Client: The target is a DUF2158 domain-containing protein from Janthinobacterium, possibly just one domain of it.

Target sequence: MKQFHEGDIVRVKCGGPAMTVLCIDGDYFPEEENRTAVFCVYEKDQFLFEQAYPECALDIVRYEDA

Starting antibody Fv: VH: QVQLVQSGAEVKKPGSSVKVSCKASGGSVSDGVYSWVRQAPGQGLEWMGWIRPFRGLTNYAQKFQGRVIITADESSNTAYMELNSLKSEDTAVYYCAKFPFSSDSPLIIAFPLDSDIWGQGTMVTVSS VL: DIVLTQTPLSLPVSLGDQASISCRSSQSVDDPDDPTFLHWYLQKPGQSPKLLIYKVSNRASGVPDRFSGSGSGTDFTLKISRVEAEDLGVYFCSQLTVLPITTFGAGTKLELK

Predicted structure:
């Protein structure tokens, strides 16, 4: 599995807008086989959305450079 | 009506610490992101850090890393900023600002881009 | 880190003048892959900052239409078509997002001649 880090640019595998990784919580889905959530931020309709995704749903678009 | 009320002015000696509180009078401390920003006399605004209490995340400006601790206490509905090892150049007005959101879903939250709320500011004077 | 550079630092005006304040970012703030937004704040004497313009050109609630924001890339402008006494104070451009770093310009003081 790919490792995501804060500031990485990601996208849902089936398509969608680029999103920024805010944080990762390895135990957000404690009842699931894929426990890790990646919290992503994107803009839509004058709102800034923050949404949790399972790791397996996301692809890297651009790693955050140091 | 949501308001942020900050603790009162403080006079501190160099080398000491200050802890400023920021209490929300409506809503929950967990339904927003809190930023701490300071303003030295006659100077501009300087961001210090933020806390996302609903995620348990903090982030600090590089300049303050190691000296600042930002916390939130859900039972008292209060955010805190502690600045350690005070110097005279830390003399400033310290503001908290809340960026509220609806917290009905743990998976999806939305921040209206035009809804930030600022506290009244707390003057901290550092002098020997 | 993004640096926001405001010009001028002081802008003396007469009531009824047009005013124009510039903010330049060290990095583009309209990258579609990096959702960073530029805002404008007004701080009146003895008060906390108040949001004036969000996302470059959108007026916050209750902000008169004599205020307008524009720009793209690295260059942004706030304009006041007719300065009124209640407009005096310090104007800051800012990056206020969910990204880990929030940055303010040094401010532009709008003051009477």
């Amino acid at each position: 599995m790919k490792q995501f880090h804060e500031g990485d640019i990601v996208r849902v595998k089936c398509g969608g807008p680029a999103m920024t990784v805010l944080c990762i919580d390895g135990d957000y889905f404690p009842e699931e086989e894929n426990r890790t959530a990646v919290f992503c931020v994107y803009e839509k309709d004058q709102f800034l959305f923050e949404q949790a995704y399972p790791e397996c749903a996301l692809d890297i678009v651009r790693y955050e450079d140091a | 009506q949501v308001q942020l009320v900050q603790s009162g002015a403080e006079v501190k000696k160099p080398g000491s610490s200050v802890k400023v509180s920021c209490k929300a009078s409506g809503g929950s401390v967990s339904d927003g992101v809190y930023s701490w920003v300071r303003q030295a006399p006659g100077q501009g605004l300087e961001w210090m850090g933020w806390i996302r209490p609903f995620r348990g995340l903090t982030n600090y400006a590089q300049k303050f890393q190691g000296r600042v601790i930002i916390t939130a206490d859900e039972s008292s509905n209060t955010a805190y900023m502690e600045l350690n090892s005070l110097k005279s150049e830390d003399t400033a007005v310290y503001y908290c600002a809340k960026f509220p959101f609806s917290s009905d879903s743990p998976l999806i939250i939305a921040f209206p881009l035009d809804s930030d709320i600022w506290g009244q500011g707390t003057m901290v004077t550092v002098s020997s | 880190d993004i640096v926001l550079t405001q010009t001028p630092l002081s802008l003396p005006v007469s009531l009824g003048d047009q005013a124009s304040i510039s903010c330049r970012s060290s990095q583009s703030v309209d990258d579609p892959d990096d959702p960073t937004f530029l805002h404008w704040y007004l701080q009146k004497p003895g008060q906390s900052p108040k949001l004036l313009i969000y996302k470059v050109s959108n007026r916050a609630s209750g902000v008169p239409d004599r205020f307008s924001g524009s720009g793209s890339g690295t260059d942004f402008t706030l304009k006041i078509s007719r300065v009124e006494a209640e407009d005096l104070g310090v104007y800051f451009c800012s990056q206020l997002t969910v990204l880990p770093i929030t940055t303010f310009g040094a401010g532009t003081k709008l003051e009477l001649k």

Where is the site?

Consultant: Mostly on strands, including T20 to C23 and F47 to A52, with some loop residues. Numbering runs sequentially along each chain; antibody residues carry VH or VL, and unlabelled ones are the target's. All structures and binding changes here are computed, not measured.

Client: What about VH R52Y with VH L107N? The CDR-H2 arginine touches L22 and salt-bridges E50; the CDR-H3 leucine touches Y28 and F29.

Consultant: This mutant is far superior by the score and becomes the current lead. The tyrosine lies against L22 and E50, hydrogen-bonding to the latter. The asparagine hydrogen-bonds to Y28 and keeps the backbone bond with A52. Either mutation could be responsible.

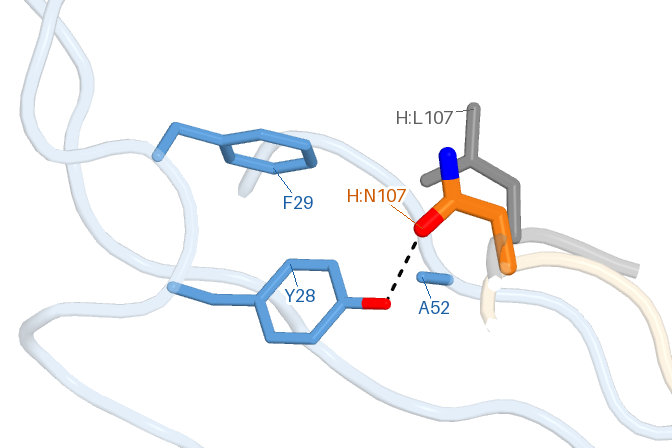
VH L107N beside Y28, F29 and A52, with the old side chain gray, the new orange and the target blue. Throughout, dashed lines are the polar contacts of just the one model drawn; the discussion ignores those that don't recur across predictions.

Client: And VL P100F, where a CDR-L3 proline only grazes L48?

Consultant: It is expected to help, and is kept. Phenylalanine rests against L48, probably covering hydrophobic surface that proline hardly reaches.

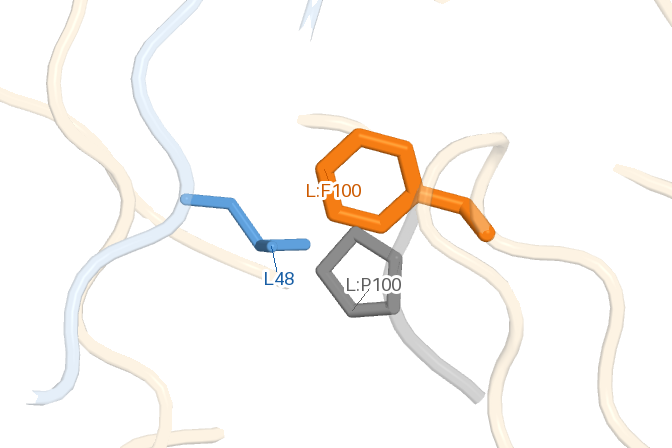
VL P100F beside L48.

Client: Next, VH A110M and VL V98L? The alanine touches F49; the valine, T20, V41 and L48.

Consultant: A better predicted binder, so both carry forward. Methionine spans F47 and F49, while leucine trades L48 for Y42. Longer nonpolar side chains may fill the interface better.

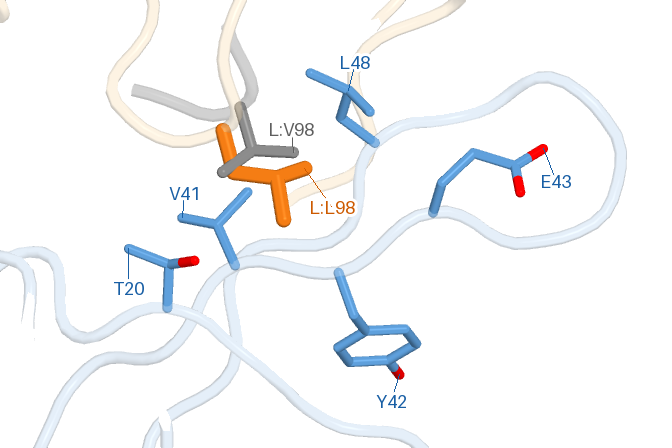
VL V98L among T20, V41, Y42, E43 and L48.

Client: VH I109N with VL D34I? The isoleucine lies against E50, backbones bonded, and the CDR-L1 aspartate touches I9.

Consultant: The pair is inferior to the current lead by the score. Asparagine swaps packing on E50 for a hydrogen bond, and the new isoleucine adds A18. Perhaps the bond cannot repay the lost packing.

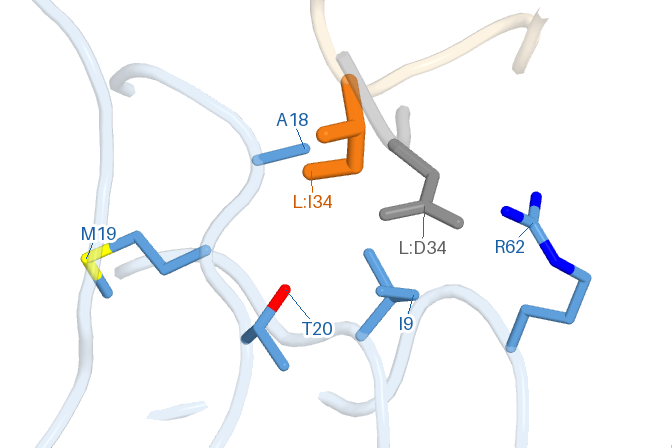
VL D34I near I9, A18, T20 and R62.

Client: How about VH W50F and VL D31W? The tryptophan contacts L22, and the aspartate pairs with R62.

Consultant: Binding is less likely, by the model. The smaller ring loses L22, and the new tryptophan only brushes R62, without a charge to match it. Both losses may count.

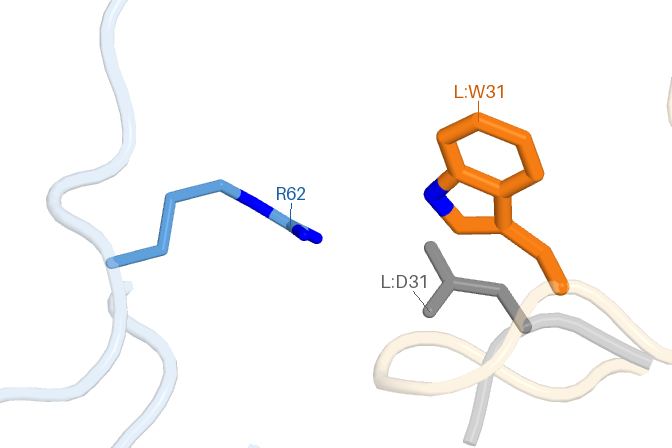
VL D31W beside R62.

Client: VH L113R plus the framework mutation VL Y54W? Both originals touch Q46; the leucine also bonds to its backbone and meets L48.

Consultant: These are expected to hurt badly. Tryptophan keeps Q46, but arginine loses the backbone bond and L48. VH N107 also releases Y28 and A52, suggesting a wider disturbance of CDR-H3.

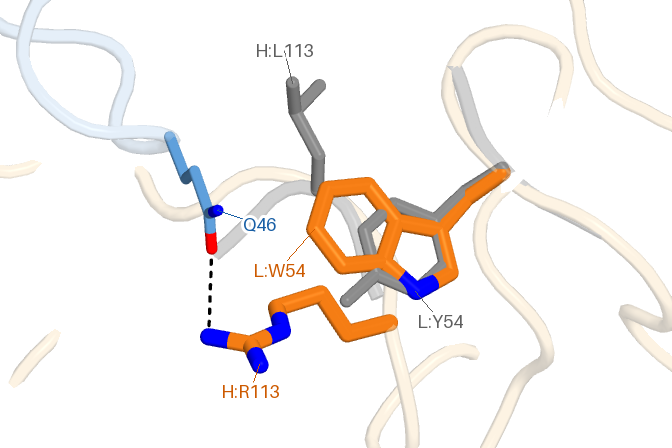
VH L113R and VL Y54W near Q46, with the old binder overlaid on the new pose.

Client: What of VH Y52M with VL L99P? The tyrosine holds L22 and E50; the leucine, E6, T20 and L22.

Consultant: A much poorer predicted binder. Methionine scarcely reaches either partner, and proline loses E6. The lost ring and a constrained CDR-L3 are both suspects.

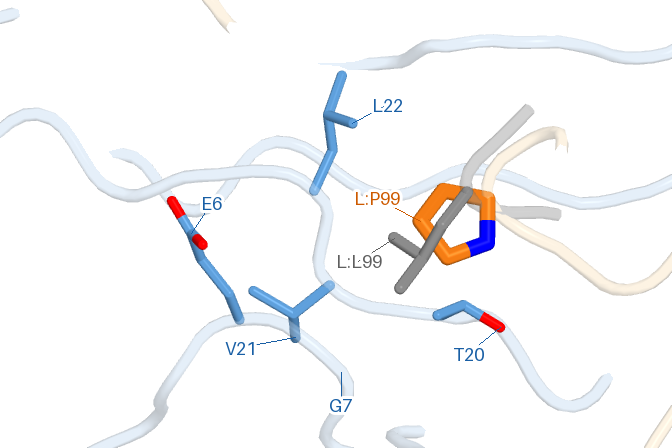
VL L99P near E6, T20 and L22.

Client: And VH Y52K alone, replacing that same contact with L22 and E50?

Consultant: By the score, it is inferior. Lysine salt-bridges E50 but leaves L22, so charge apparently cannot replace the ring's packing.

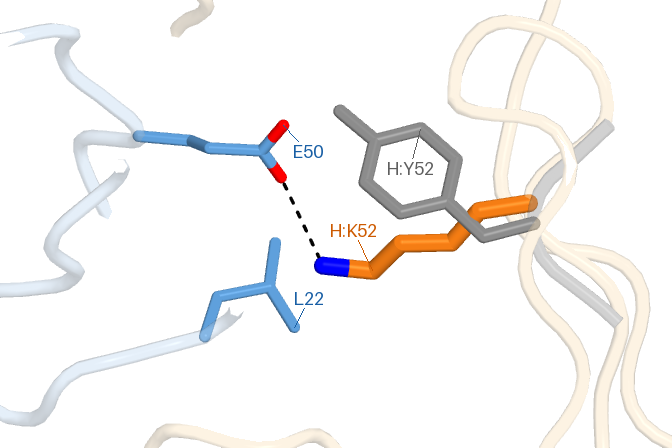
VH Y52K beside L22 and E50.

Client: VH Y52N, then?

Consultant: That mutant is far less likely to bind, by the model. Asparagine misses L22 and hardly meets E50. Tyrosine probably suits this spot by supplying reach, packing and a hydrogen bond together.

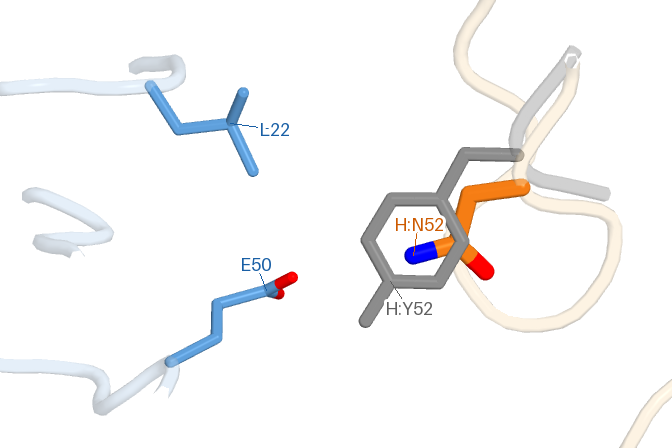
VH Y52N beside L22 and E50.

Client: VH N107S? The asparagine engages Y28 and the A52 backbone.

Consultant: It is about level by the score, so the current lead stays. Serine keeps only the backbone bond, suggesting the Y28 contacts are dispensable.

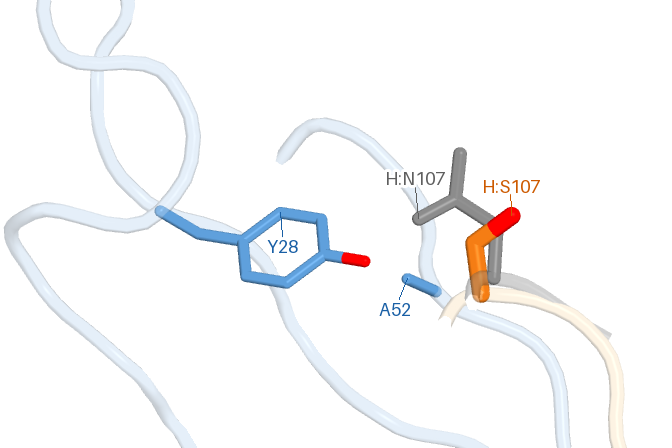
VH N107S beside Y28 and A52.

Client: VL D31F with VL L99N? The aspartate pairs with R62, and the leucine covers E6, T20 and L22.

Consultant: Together they are expected to hurt. Phenylalanine finds no stable partner, and asparagine retains only T20. Losing either the charge pair or the nonpolar cover could explain it.

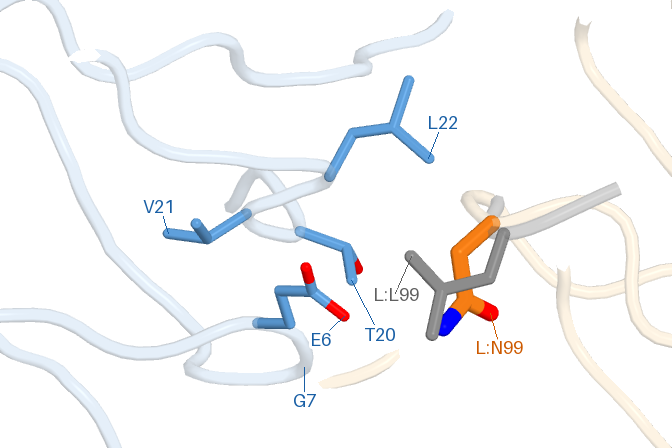
VL L99N near E6, T20 and L22.

Client: VH F99L and VH F111G? Both CDR-H3 rings lean on L48, and VH F111 bonds to its backbone.

Consultant: The result is a far poorer predicted binder. Leucine loses contact and glycine barely keeps any. The backbone bond shifts to VH M110 while VH N107 loses A52, so the loop seems to slip along the strand.

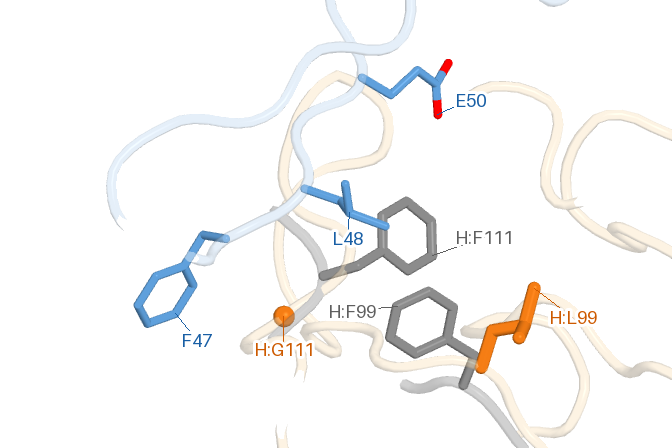
VH F111G and VH F99L near F47, L48 and E50.

Client: VL K55R, at the CDR-L2 lysine that salt-bridges E43?

Consultant: Little change is expected, and it is not kept. Arginine preserves the bridge and adds a hydrogen bond to Q46; either positive side chain seems adequate.

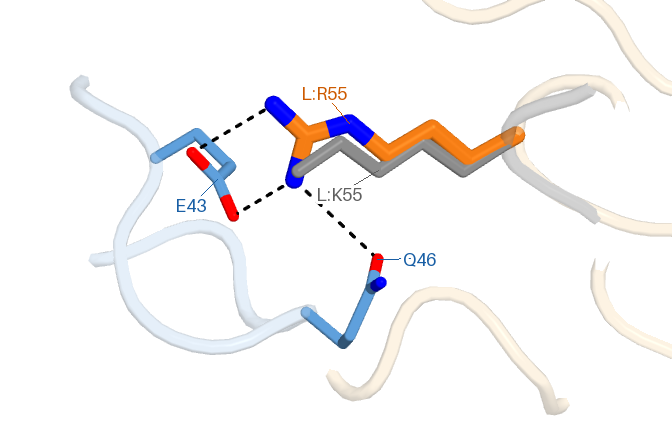
VL K55R beside E43 and Q46.

Client: VH F111I with VL L98F? The phenylalanine holds L48; the leucine, T20, V41 and Y42.

Consultant: Markedly inferior by the score. Isoleucine keeps L48, backbone bond included, and the new ring trades T20 for E43 and L48. VH F99 loses L48, perhaps through crowding, but the contacts hardly explain so large a drop.

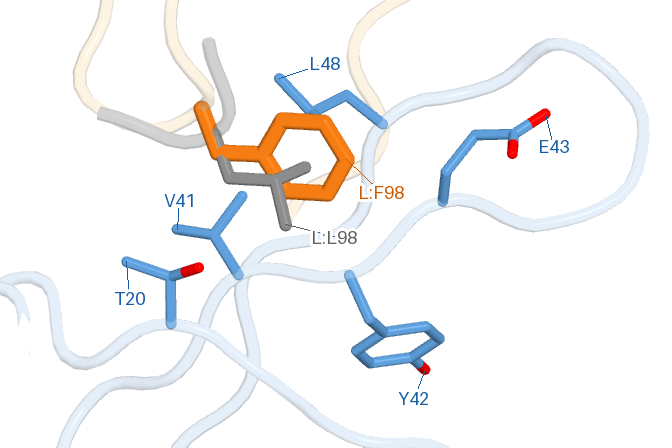
VL L98F among T20, V41, Y42, E43 and L48.

Client: VH R55K and VL D34S? The arginine lies on F39 and E50, salt-bridging the latter; the aspartate touches I9.

Consultant: The model makes this mutant less likely to bind. Lysine keeps F39 and the bridge but packs less against E50, while serine nearly loses I9. The smaller side chains may fit more loosely.

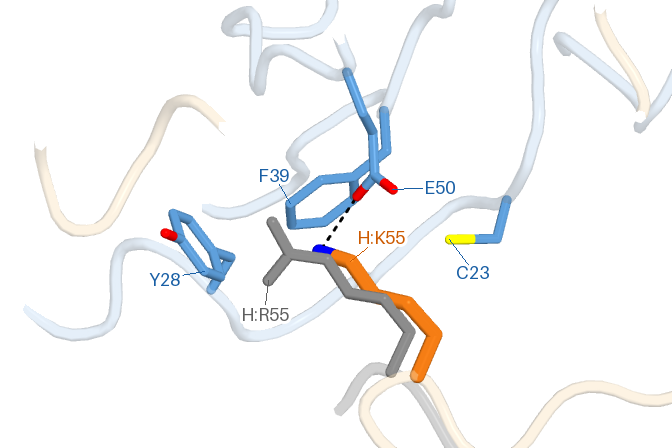
VH R55K near C23, Y28, F39 and E50.

Client: VL D33Y with VL L98V? The aspartate bridges R11 and R62 and touches A18 and V61; the leucine meets T20, V41 and Y42.

Consultant: A poorer predicted binder. Tyrosine gains I9 but forfeits both bridges, and valine holds only T20. Either could be costly.

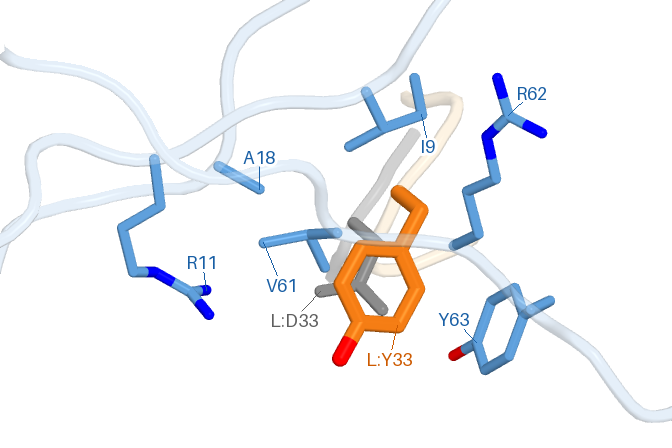
VL D33Y among I9, R11, A18, V61 and R62.

Client: VL D34Q and VL F100L? The aspartate touches I9; the ring now covers L22, V41 and L48.

Consultant: They are expected to hurt greatly. Glutamine hydrogen-bonds to the A18 backbone, but leucine merely skims L48. Lost hydrophobic cover is a plausible cause, since phenylalanine also outranks proline there.

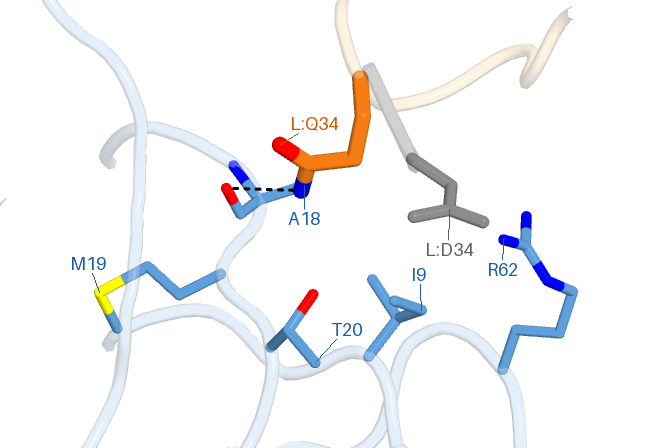
VL D34Q near I9, A18, T20 and R62.

Client: VH I108Q with VL D33Q? The isoleucine touches Q51, and the aspartate bridges R11 and R62.

Consultant: By the score it is roughly a tie, leaving the current lead unchanged. VH Q108 adds F49 and a hydrogen bond to Q51; VL Q33 replaces its bridges with a hydrogen bond to R62. Both may be tolerated, or their effects may cancel.

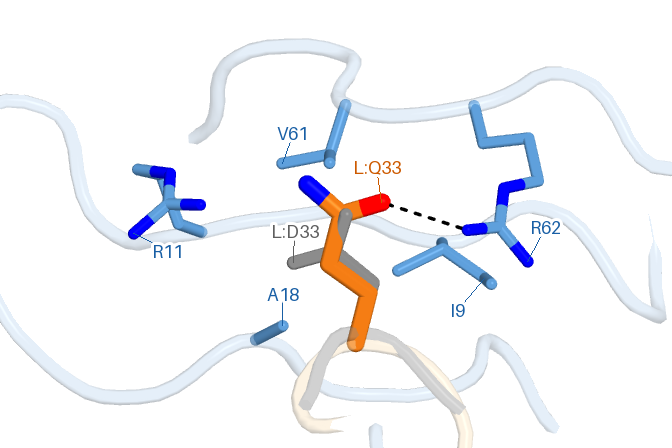
VL D33Q among I9, R11, A18, V61 and R62.

Client: Which design is best overall?

Consultant: The one with VH R52Y, L107N and A110M plus VL V98L and P100F. It is a far better predicted binder than the start, with a confidently modelled interface.

Final sequence: VH: QVQLVQSGAEVKKPGSSVKVSCKASGGSVSDGVYSWVRQAPGQGLEWMGWIYPFRGLTNYAQKFQGRVIITADESSNTAYMELNSLKSEDTAVYYCAKFPFSSDSPNIIMFPLDSDIWGQGTMVTVSS VL: DIVLTQTPLSLPVSLGDQASISCRSSQSVDDPDDPTFLHWYLQKPGQSPKLLIYKVSNRASGVPDRFSGSGSGTDFTLKISRVEAEDLGVYFCSQLTLLFITTFGAGTKLELK

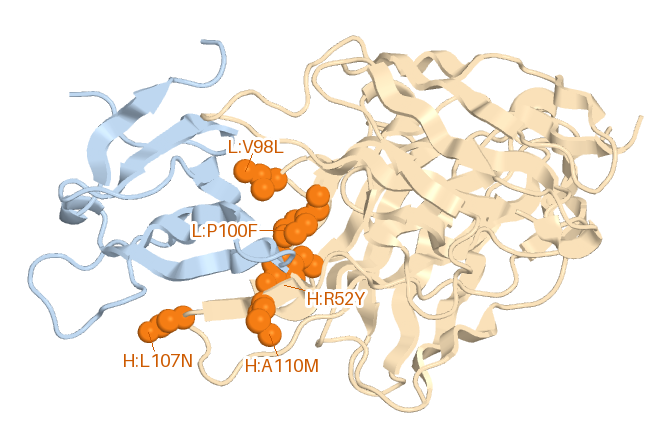
The final complex, target pale blue and binder pale orange, with side chains changed from the start as orange spheres.

Client: So what does this target want?

Consultant: The predictions favor CDR-H3 running along the target's strand, with backbone bonds from VH 107, 109, 111 and 113 to A52, E50, L48 and Q46. Single mutations most clearly support aromatic side chains in two places: VH Y52 against L22 and E50, and VL F100 over L22, V41 and L48.

Paired mutations suggest, less firmly, keeping rings at VH 50, 99 and 111, leucines at VH 113 and VL 98 and 99, and methionine at VH 110. Around this hydrophobic center, the predictions favor matched charges: VH R55 for E50, lysine or arginine at VL 55 for E43, and VL D31 for R62. VH 107 tolerates serine.

Avoid shrinking the side chains over L22 and L48, putting aromatics in place of the CDR-L1 aspartates that face target arginines, or disturbing the CDR-H3 backbone pairing.